Scientist: The target is subunit F of a V-type ATP synthase. Its site is a largely hydrophobic stretch of strands bordered by helices and loops, and the binder is a helical minibinder of 93 residues.

Target sequence: MSIAVIGPSSFVTCFELIGASGYEEHEEGAVVATLTRLVNEGDFKLIVIPERYAGATRPVREEVMKRGRITPIFALIPDLTMETGMRMEELQAVVSLAIGTRLEL

Starting binder: SKELKDGSVDFLKILKNMFGGNKEIVEVLDKLIKKIEKEDSPEKIIQLYLDSEKELEDLAKTSKQPSDVFLAASFLKDFGEQFAYLAKDYANN

Predicted complex (target, then binder):
């Protein structure tokens, strides 16, 4: 069972401490290229990506989800999500909007 | 639908291993797994994800490790959204 994390050094290190395989990338294009390689060549069940790359990675993620398989799951994690009470309020707002949109579908 | 449910449970077990040092998070995830295993309706499973995410958000307010709880809630949000997307696709098959 395999977890991958893509992102800058500090982000990757956080998830490597809990057992993920780290792929250090600092540029948007490199993140997309590494993600593409991992979804086509890897057998990861979960891939963790900084949320700021959600837009750039969306075409790759959507193509994978159209395959109809559960794996890999993509987790889009804000770089600063672990730090403050403002984070909780922002998370609640994002969750409410995203779930509301999906349920309306 | 059984495939979606089994896959969902598998990913929640990954999350349990990730947060295995926090018994409060593991307890929420174990309850969610048990509820999902008993539920056949994708719409109701989506609600179970929402309820559990809310439970984690409430837990963060009193937790000794609120950053871990917020992170677990973020994973649960993303898992629930992918489940909802895939449930729509499977219903069309």
């Amino acid at each position: 069972m395999s977890i991958a994390v893509i992102g800058p050094s500090s982000f990757v290190t956080c998830f490597e401490l809990i057992g993920a395989s780290g792929y250090e990338e600092h540029e948007e294009g490199a993140v997309v290229a590494t993600l593409t390689r991992l979804v086509n060549e890897g057998d990861f069940k979960l891939i963790v990506i900084p949320e700021r790359y959600a837009g750039a990675t969306r075409p790759v993620r959507e193509e994978v989800m159209k395959r109809g398989r559960i794996t890999p799951i993509f987790a889009l994690i804000p770089d600063l999500t672990m730090e403050t009470g403002m984070r909780m309020e922002e998370l609640q707002a994002v969750v409410s909007l995203a779930i509301g949109t999906r349920l309306e579908l | 639908s059984k495939e979606l449910k089994d896959g969902s449970v598998d990913f929640l077990k990954i999350l349990k291993n990730m947060f295995g040092g926090n018994k409060e998070i593991v307890e929420v995830l174990d309850k969610l797994i048990k509820k999902i295993e008993k539920e056949d309706s994708p719409e109701k499973i989506i609600q179970l994800y929402l309820d559990s995410e809310k439970e984690l958000e409430d837990l963060a307010k009193t937790s000794k490790q609120p950053s871990d709880v917020f992170l677990a809630a973020s994973f649960l949000k993303d898992f629930g959204e992918q489940f909802a997307y895939l449930a729509k696709d499977y219903a069309n098959n």

How do they fit together?

Colleague: The binder's fourth helix lies across the site and supplies most of the contacts, with its first helix alongside. All structures and binding effects here are computed predictions, not measurements. Each variant is compared with the parent sequence, meaning the best design so far.

Scientist: What does D78S do, in the fourth helix?

Colleague: It is predicted to improve binding, and it enters the parent sequence. The pose shifts, but serine, like aspartate, rests against target Ala75 and hydrogen bonds to the backbone of target Leu76. It probably keeps that bond without the cost of burying a charge.

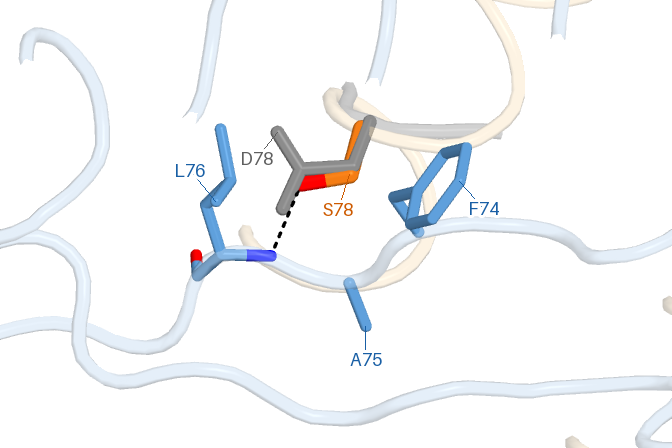
D78S near target Phe74, Ala75 and Leu76, with the old binder laid onto the new pose, the old side chain gray, the new one orange and target residues blue. These views use one predicted model apiece and draw its polar contacts as dashes; the description keeps to bonds found in a majority of the models.

Scientist: And S78F, at the same position?

Colleague: That is a large predicted loss, so Ser78 stays. The binder can no longer be placed reliably. Phenylalanine has no hydroxyl to bond with the target backbone, and its ring is probably too bulky to sit so close to the strand.

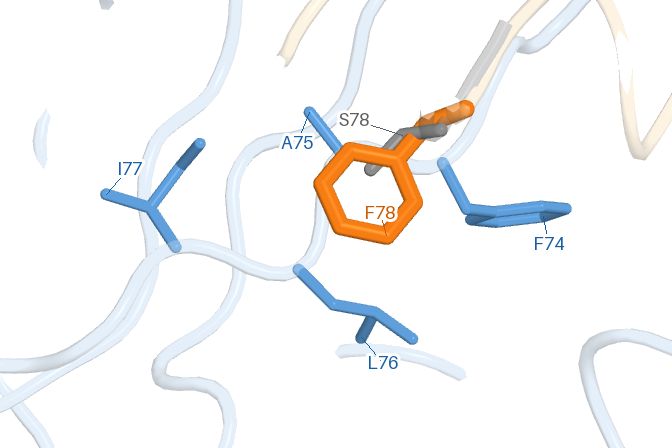
S78F beside target Phe74, Ala75, Leu76 and Ile77.

Scientist: What about L4V, in the first helix?

Colleague: It scores level with the parent sequence and is not kept. Leucine lies against target Ile70, which the shorter valine only grazes. The pose shifts, and binder Tyr90 loses its hydrogen bond to the backbone of target Gly68, so this end of the interface appears to tolerate some loosening.

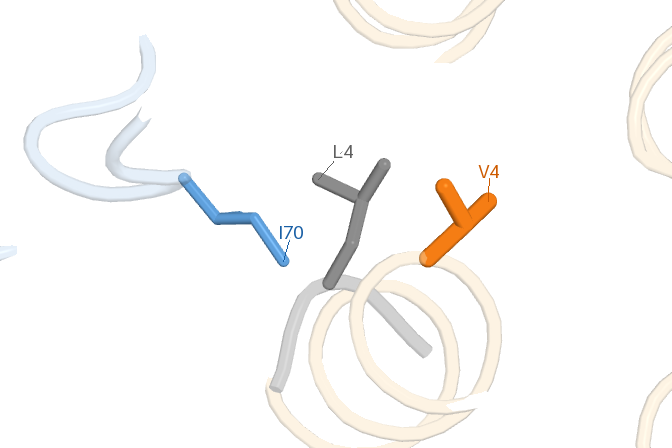
L4V next to target Ile70.

Scientist: How does Q82E fare, back in the fourth helix?

Colleague: It is predicted to weaken binding. Binder Gln82 sits against target Met65 and Ile73 and hydrogen bonds to the backbone of target Pro72 and Phe74. Glutamate keeps the Met65 contact and forms a salt bridge with target Arg61, but loses the rest. Elsewhere, binder Ile14 gains target Leu46 and binder Ser78 leaves target Ala75. An amide both donates and accepts hydrogen bonds, whereas a carboxylate only accepts, which may explain the loss. Gln82 stays.

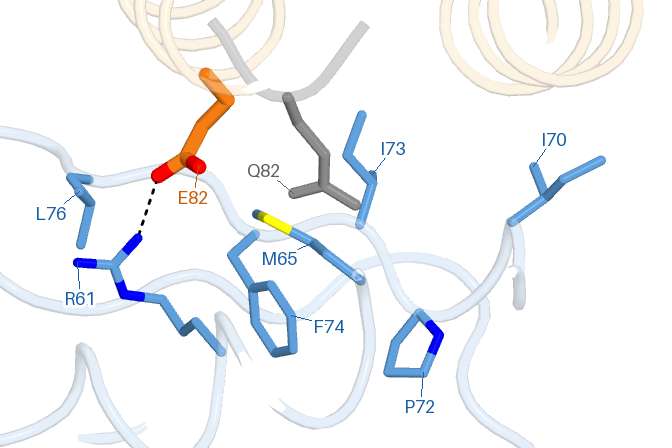
Q82E among target Arg61, Met65, Pro72, Ile73 and Phe74.

Scientist: What happens with M18F/Q82L?

Colleague: The pair scores far below the parent sequence and is dropped. Binder Met18, in the first helix, had touched target Ile18, but the variant has no dependable pose to compare. Leucine cannot make glutamine's side-chain hydrogen bonds, though either edit could be responsible.

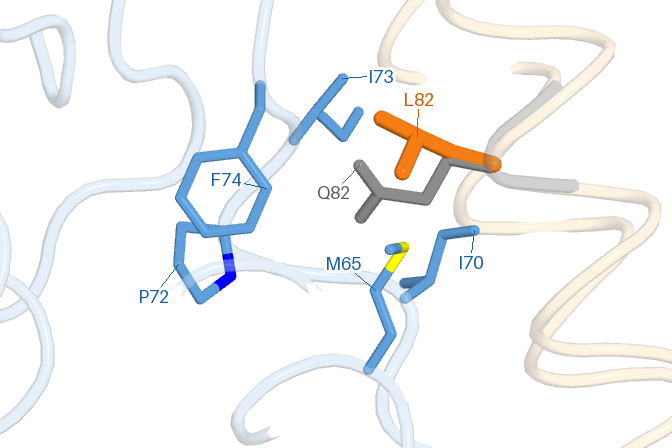
Q82L near target Met65, Pro72, Ile73 and Phe74, with the variant laid onto the earlier design's pose.

Scientist: And F75A, in the fourth helix?

Colleague: It is predicted to impair binding severely, so Phe75 remains. The ring covers a hydrophobic patch formed by target Phe15, Ala75 and Ile77. With alanine the binder's placement becomes uncertain, plausibly because a methyl group leaves most of that space empty.

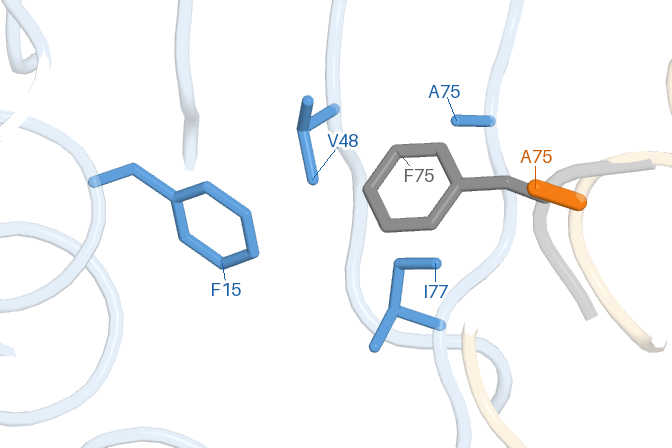
F75A facing target Phe15, Val48, Ala75 and Ile77, with the variant laid onto the earlier design's pose.

Scientist: What does Q82M give?

Colleague: A predicted loss, and it is set aside. Methionine still meets target Met65 and Ile73, but the backbone hydrogen bonds disappear. Binder Phe11 also trades target Leu46 for Lys45. Since the local packing survives, this suggests that glutamine's amide contributes something that similar bulk cannot replace.

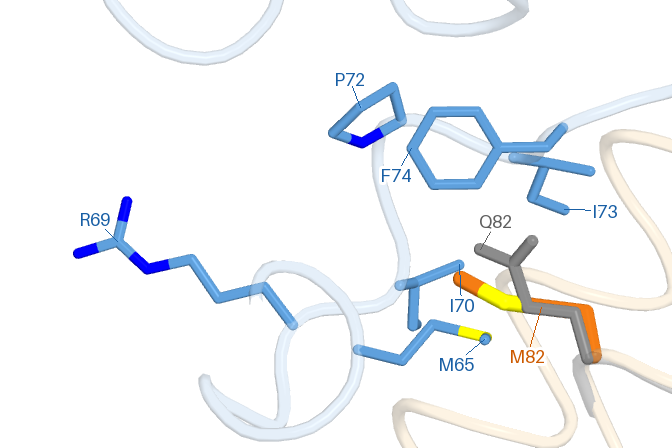
Q82M among target Met65, Pro72, Ile73 and Phe74.

Scientist: How about F11S/F70R, in the first and fourth helices?

Colleague: Together they are predicted to strengthen binding, and both are carried forward. Binder Phe11 touched target Leu46 and Ile73; serine retains Ile73, while binder Phe79 picks up Leu46. Binder Phe70 had no consistent partner in the parent sequence, whereas arginine forms a salt bridge with target Glu90. Trading an idle ring for a charge pair could help, but neither edit is tested alone.

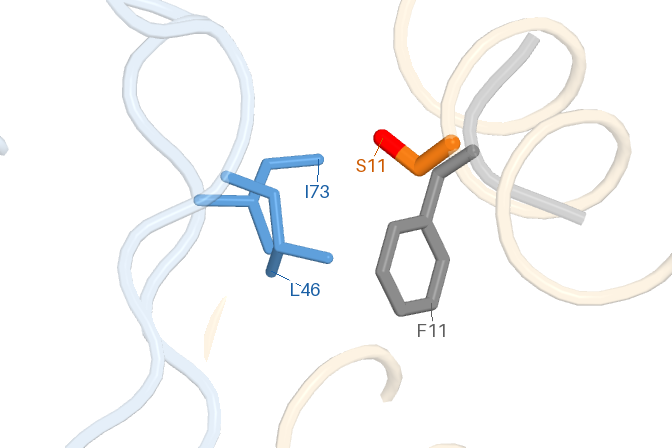
F11S beside target Leu46 and Ile73.

Scientist: What about Q65V, in the loop before the fourth helix?

Colleague: It is predicted to be harmless, without being helpful, so the parent sequence stands. Glutamine only brushes target Leu97, and valine makes no lasting contact. Although the pose shifts, there seems to have been little to lose here.

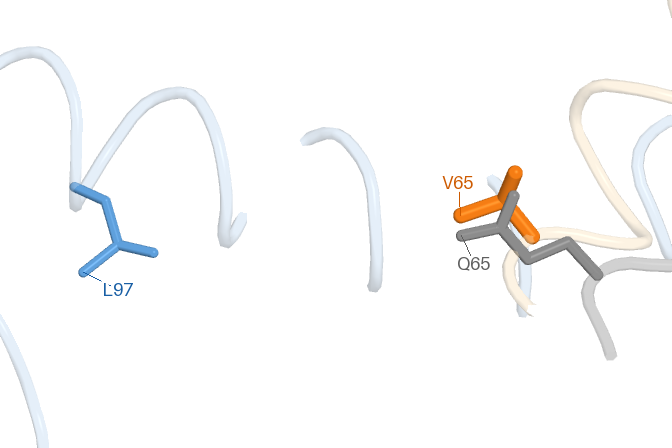
Q65V near target Leu97.

Scientist: And S67V/L71F, early in the fourth helix?

Colleague: Predicted binding hardly changes, and neither is kept. Binder Ser67 lay against target Glu90, while valine skims target Leu80, Met86 and Leu91. At binder position 71, phenylalanine keeps target Ile77 but exchanges Met86 and Val94 for Leu80. One set of hydrophobic contacts may simply replace another.

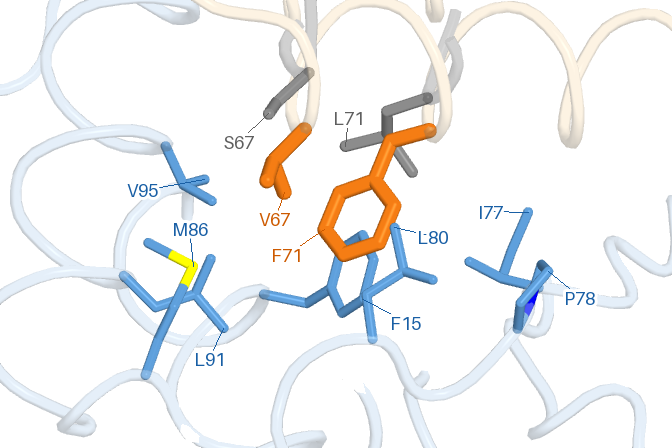
S67V/L71F with target Ile77, Leu80, Met86 and Leu91.

Scientist: What does S67F/S74L do in that same helix?

Colleague: It scores about the same as the parent sequence, which is retained. Binder position 67 moves from target Glu90 to Val94. Binder Ser74 scarcely reached target Ile77 and Pro78, and leucine settles against Pro78. The contacts do not explain why this added packing brings no gain.

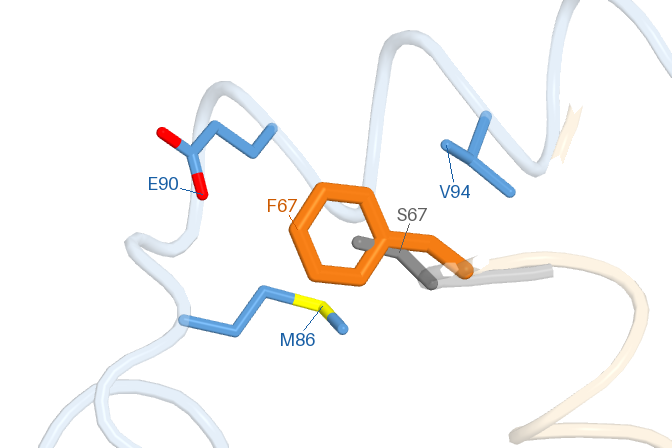
S67F near target Met86, Glu90 and Val94.

Scientist: How does R70L/F79L come out?

Colleague: It is predicted to be very harmful and is discarded. Leucine at binder position 70 loses the salt bridge to target Glu90 and finds no stable partner. At position 79, also in the fourth helix, leucine holds target Ile73 but loses Leu46. The missing charge, the missing ring or both could account for the drop.

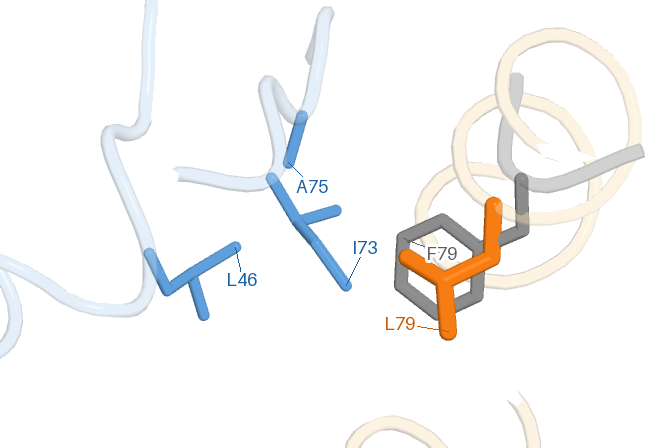
F79L facing target Leu46, Ile73 and Ala75.

Scientist: And S11T/L71R?

Colleague: The prediction is neutral, so the parent sequence is unchanged. Threonine touches target Ile73, as serine did. Arginine at binder position 71 keeps target Ile77 and swaps Met86 and Val94 for Phe15. Its long aliphatic stem may stand in for leucine.

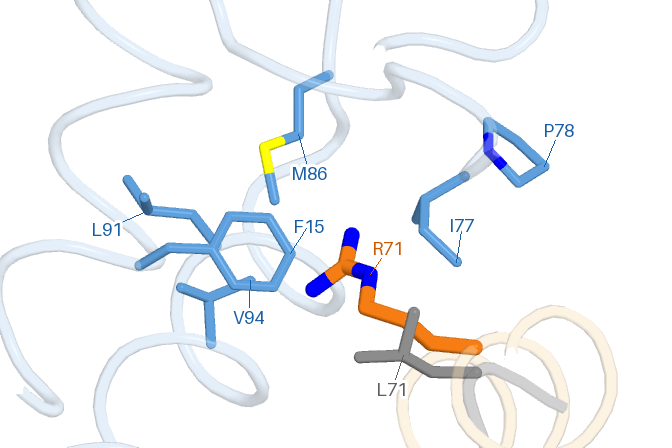
L71R among target Phe15, Ile77, Met86 and Val94.

Scientist: What about D89V, near the end of the fourth helix?

Colleague: That is a large predicted gain, and Val89 is carried forward. Aspartate made only glancing contact with target Met65 and Lys66. Valine nestles against Lys66, and binder Tyr90 gains contact with target Ile70. An acid might seem the natural partner for lysine, but aspartate formed no salt bridge here, and lysine's hydrocarbon stem may suit a nonpolar neighbour better.

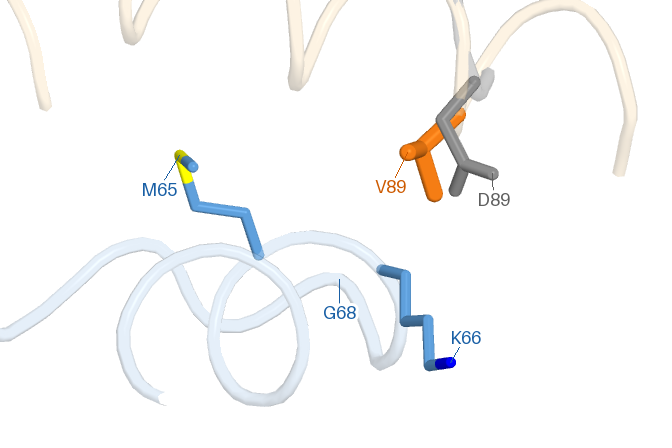
D89V beside target Met65, Lys66 and Gly68.

Scientist: What does F79M do?

Colleague: It leaves predicted binding about where it was, and Phe79 stays. The ring pressed against target Leu46 and Ile73, which methionine touches only lightly. An aromatic side chain therefore seems dispensable here, though that does not show whether a branched leucine alone would be tolerated.

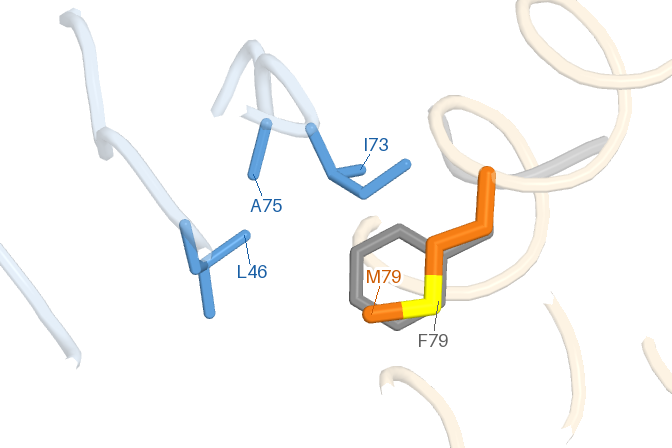
F79M facing target Leu46, Ile73 and Ala75.

Scientist: And Q82I?

Colleague: It is predicted to weaken binding greatly and is not adopted. No trustworthy pose emerges. Isoleucine lacks the amide that bonds to the backbone of target Pro72 and Phe74, as does every replacement tried here. Its branched shape may also fit against target Met65 and Ile73 less easily than flexible methionine does.

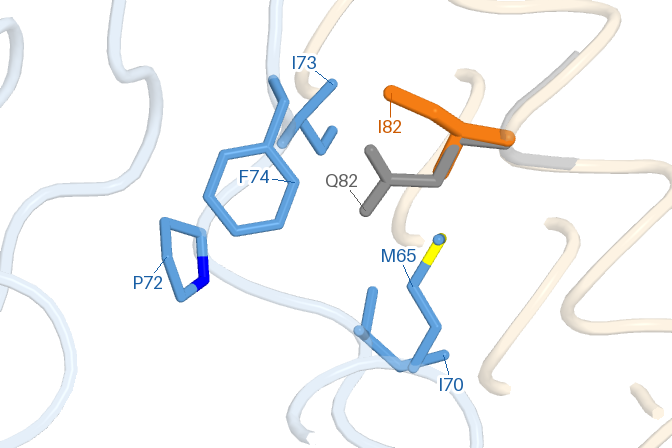
Q82I near target Met65, Pro72, Ile73 and Phe74, with the variant laid onto the earlier design's pose.

Scientist: Which design is best overall?

Colleague: The one carrying F11S/F70R/D78S/D89V. It scores far above the start, and its interface is predicted with confidence.

Final binder: SKELKDGSVDSLKILKNMFGGNKEIVEVLDKLIKKIEKEDSPEKIIQLYLDSEKELEDLAKTSKQPSDVRLAASFLKSFGEQFAYLAKVYANN

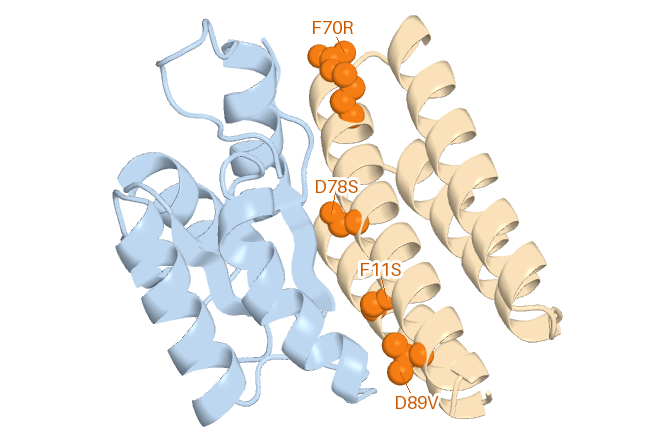
The final complex, with the target pale blue, the binder pale orange and side chains that differ from the start as orange spheres.

Scientist: So what does this target want from a binder?

Colleague: The predictions favor a helix that covers the hydrophobic strands while hydrogen bonding to the target backbone. At its centre, they favor a large hydrophobic side chain, binder Phe75, over target Phe15, Val48, Ala75 and Ile77. Next come a small, neutral Ser78 bonding to target Leu76, and the amide of Gln82 bonding to target Pro72 and Phe74. Farther along, they prefer nonpolar Val89 against target Lys66, with binder Tyr85, Leu86 and Tyr90 covering the neighbouring helix and loop.

Binder Ser11 and Arg70 are favored only as a pair, and the arginine's salt bridge is not among the final design's contacts. Binder positions 4, 65, 67, 71 and 74 look tolerant, and 79 accepts phenylalanine or methionine. The predictions argue against combining leucines at 70 and 79, cutting Phe75 down to alanine, placing an acid or a bulky ring at 78, and giving up the amide at 82.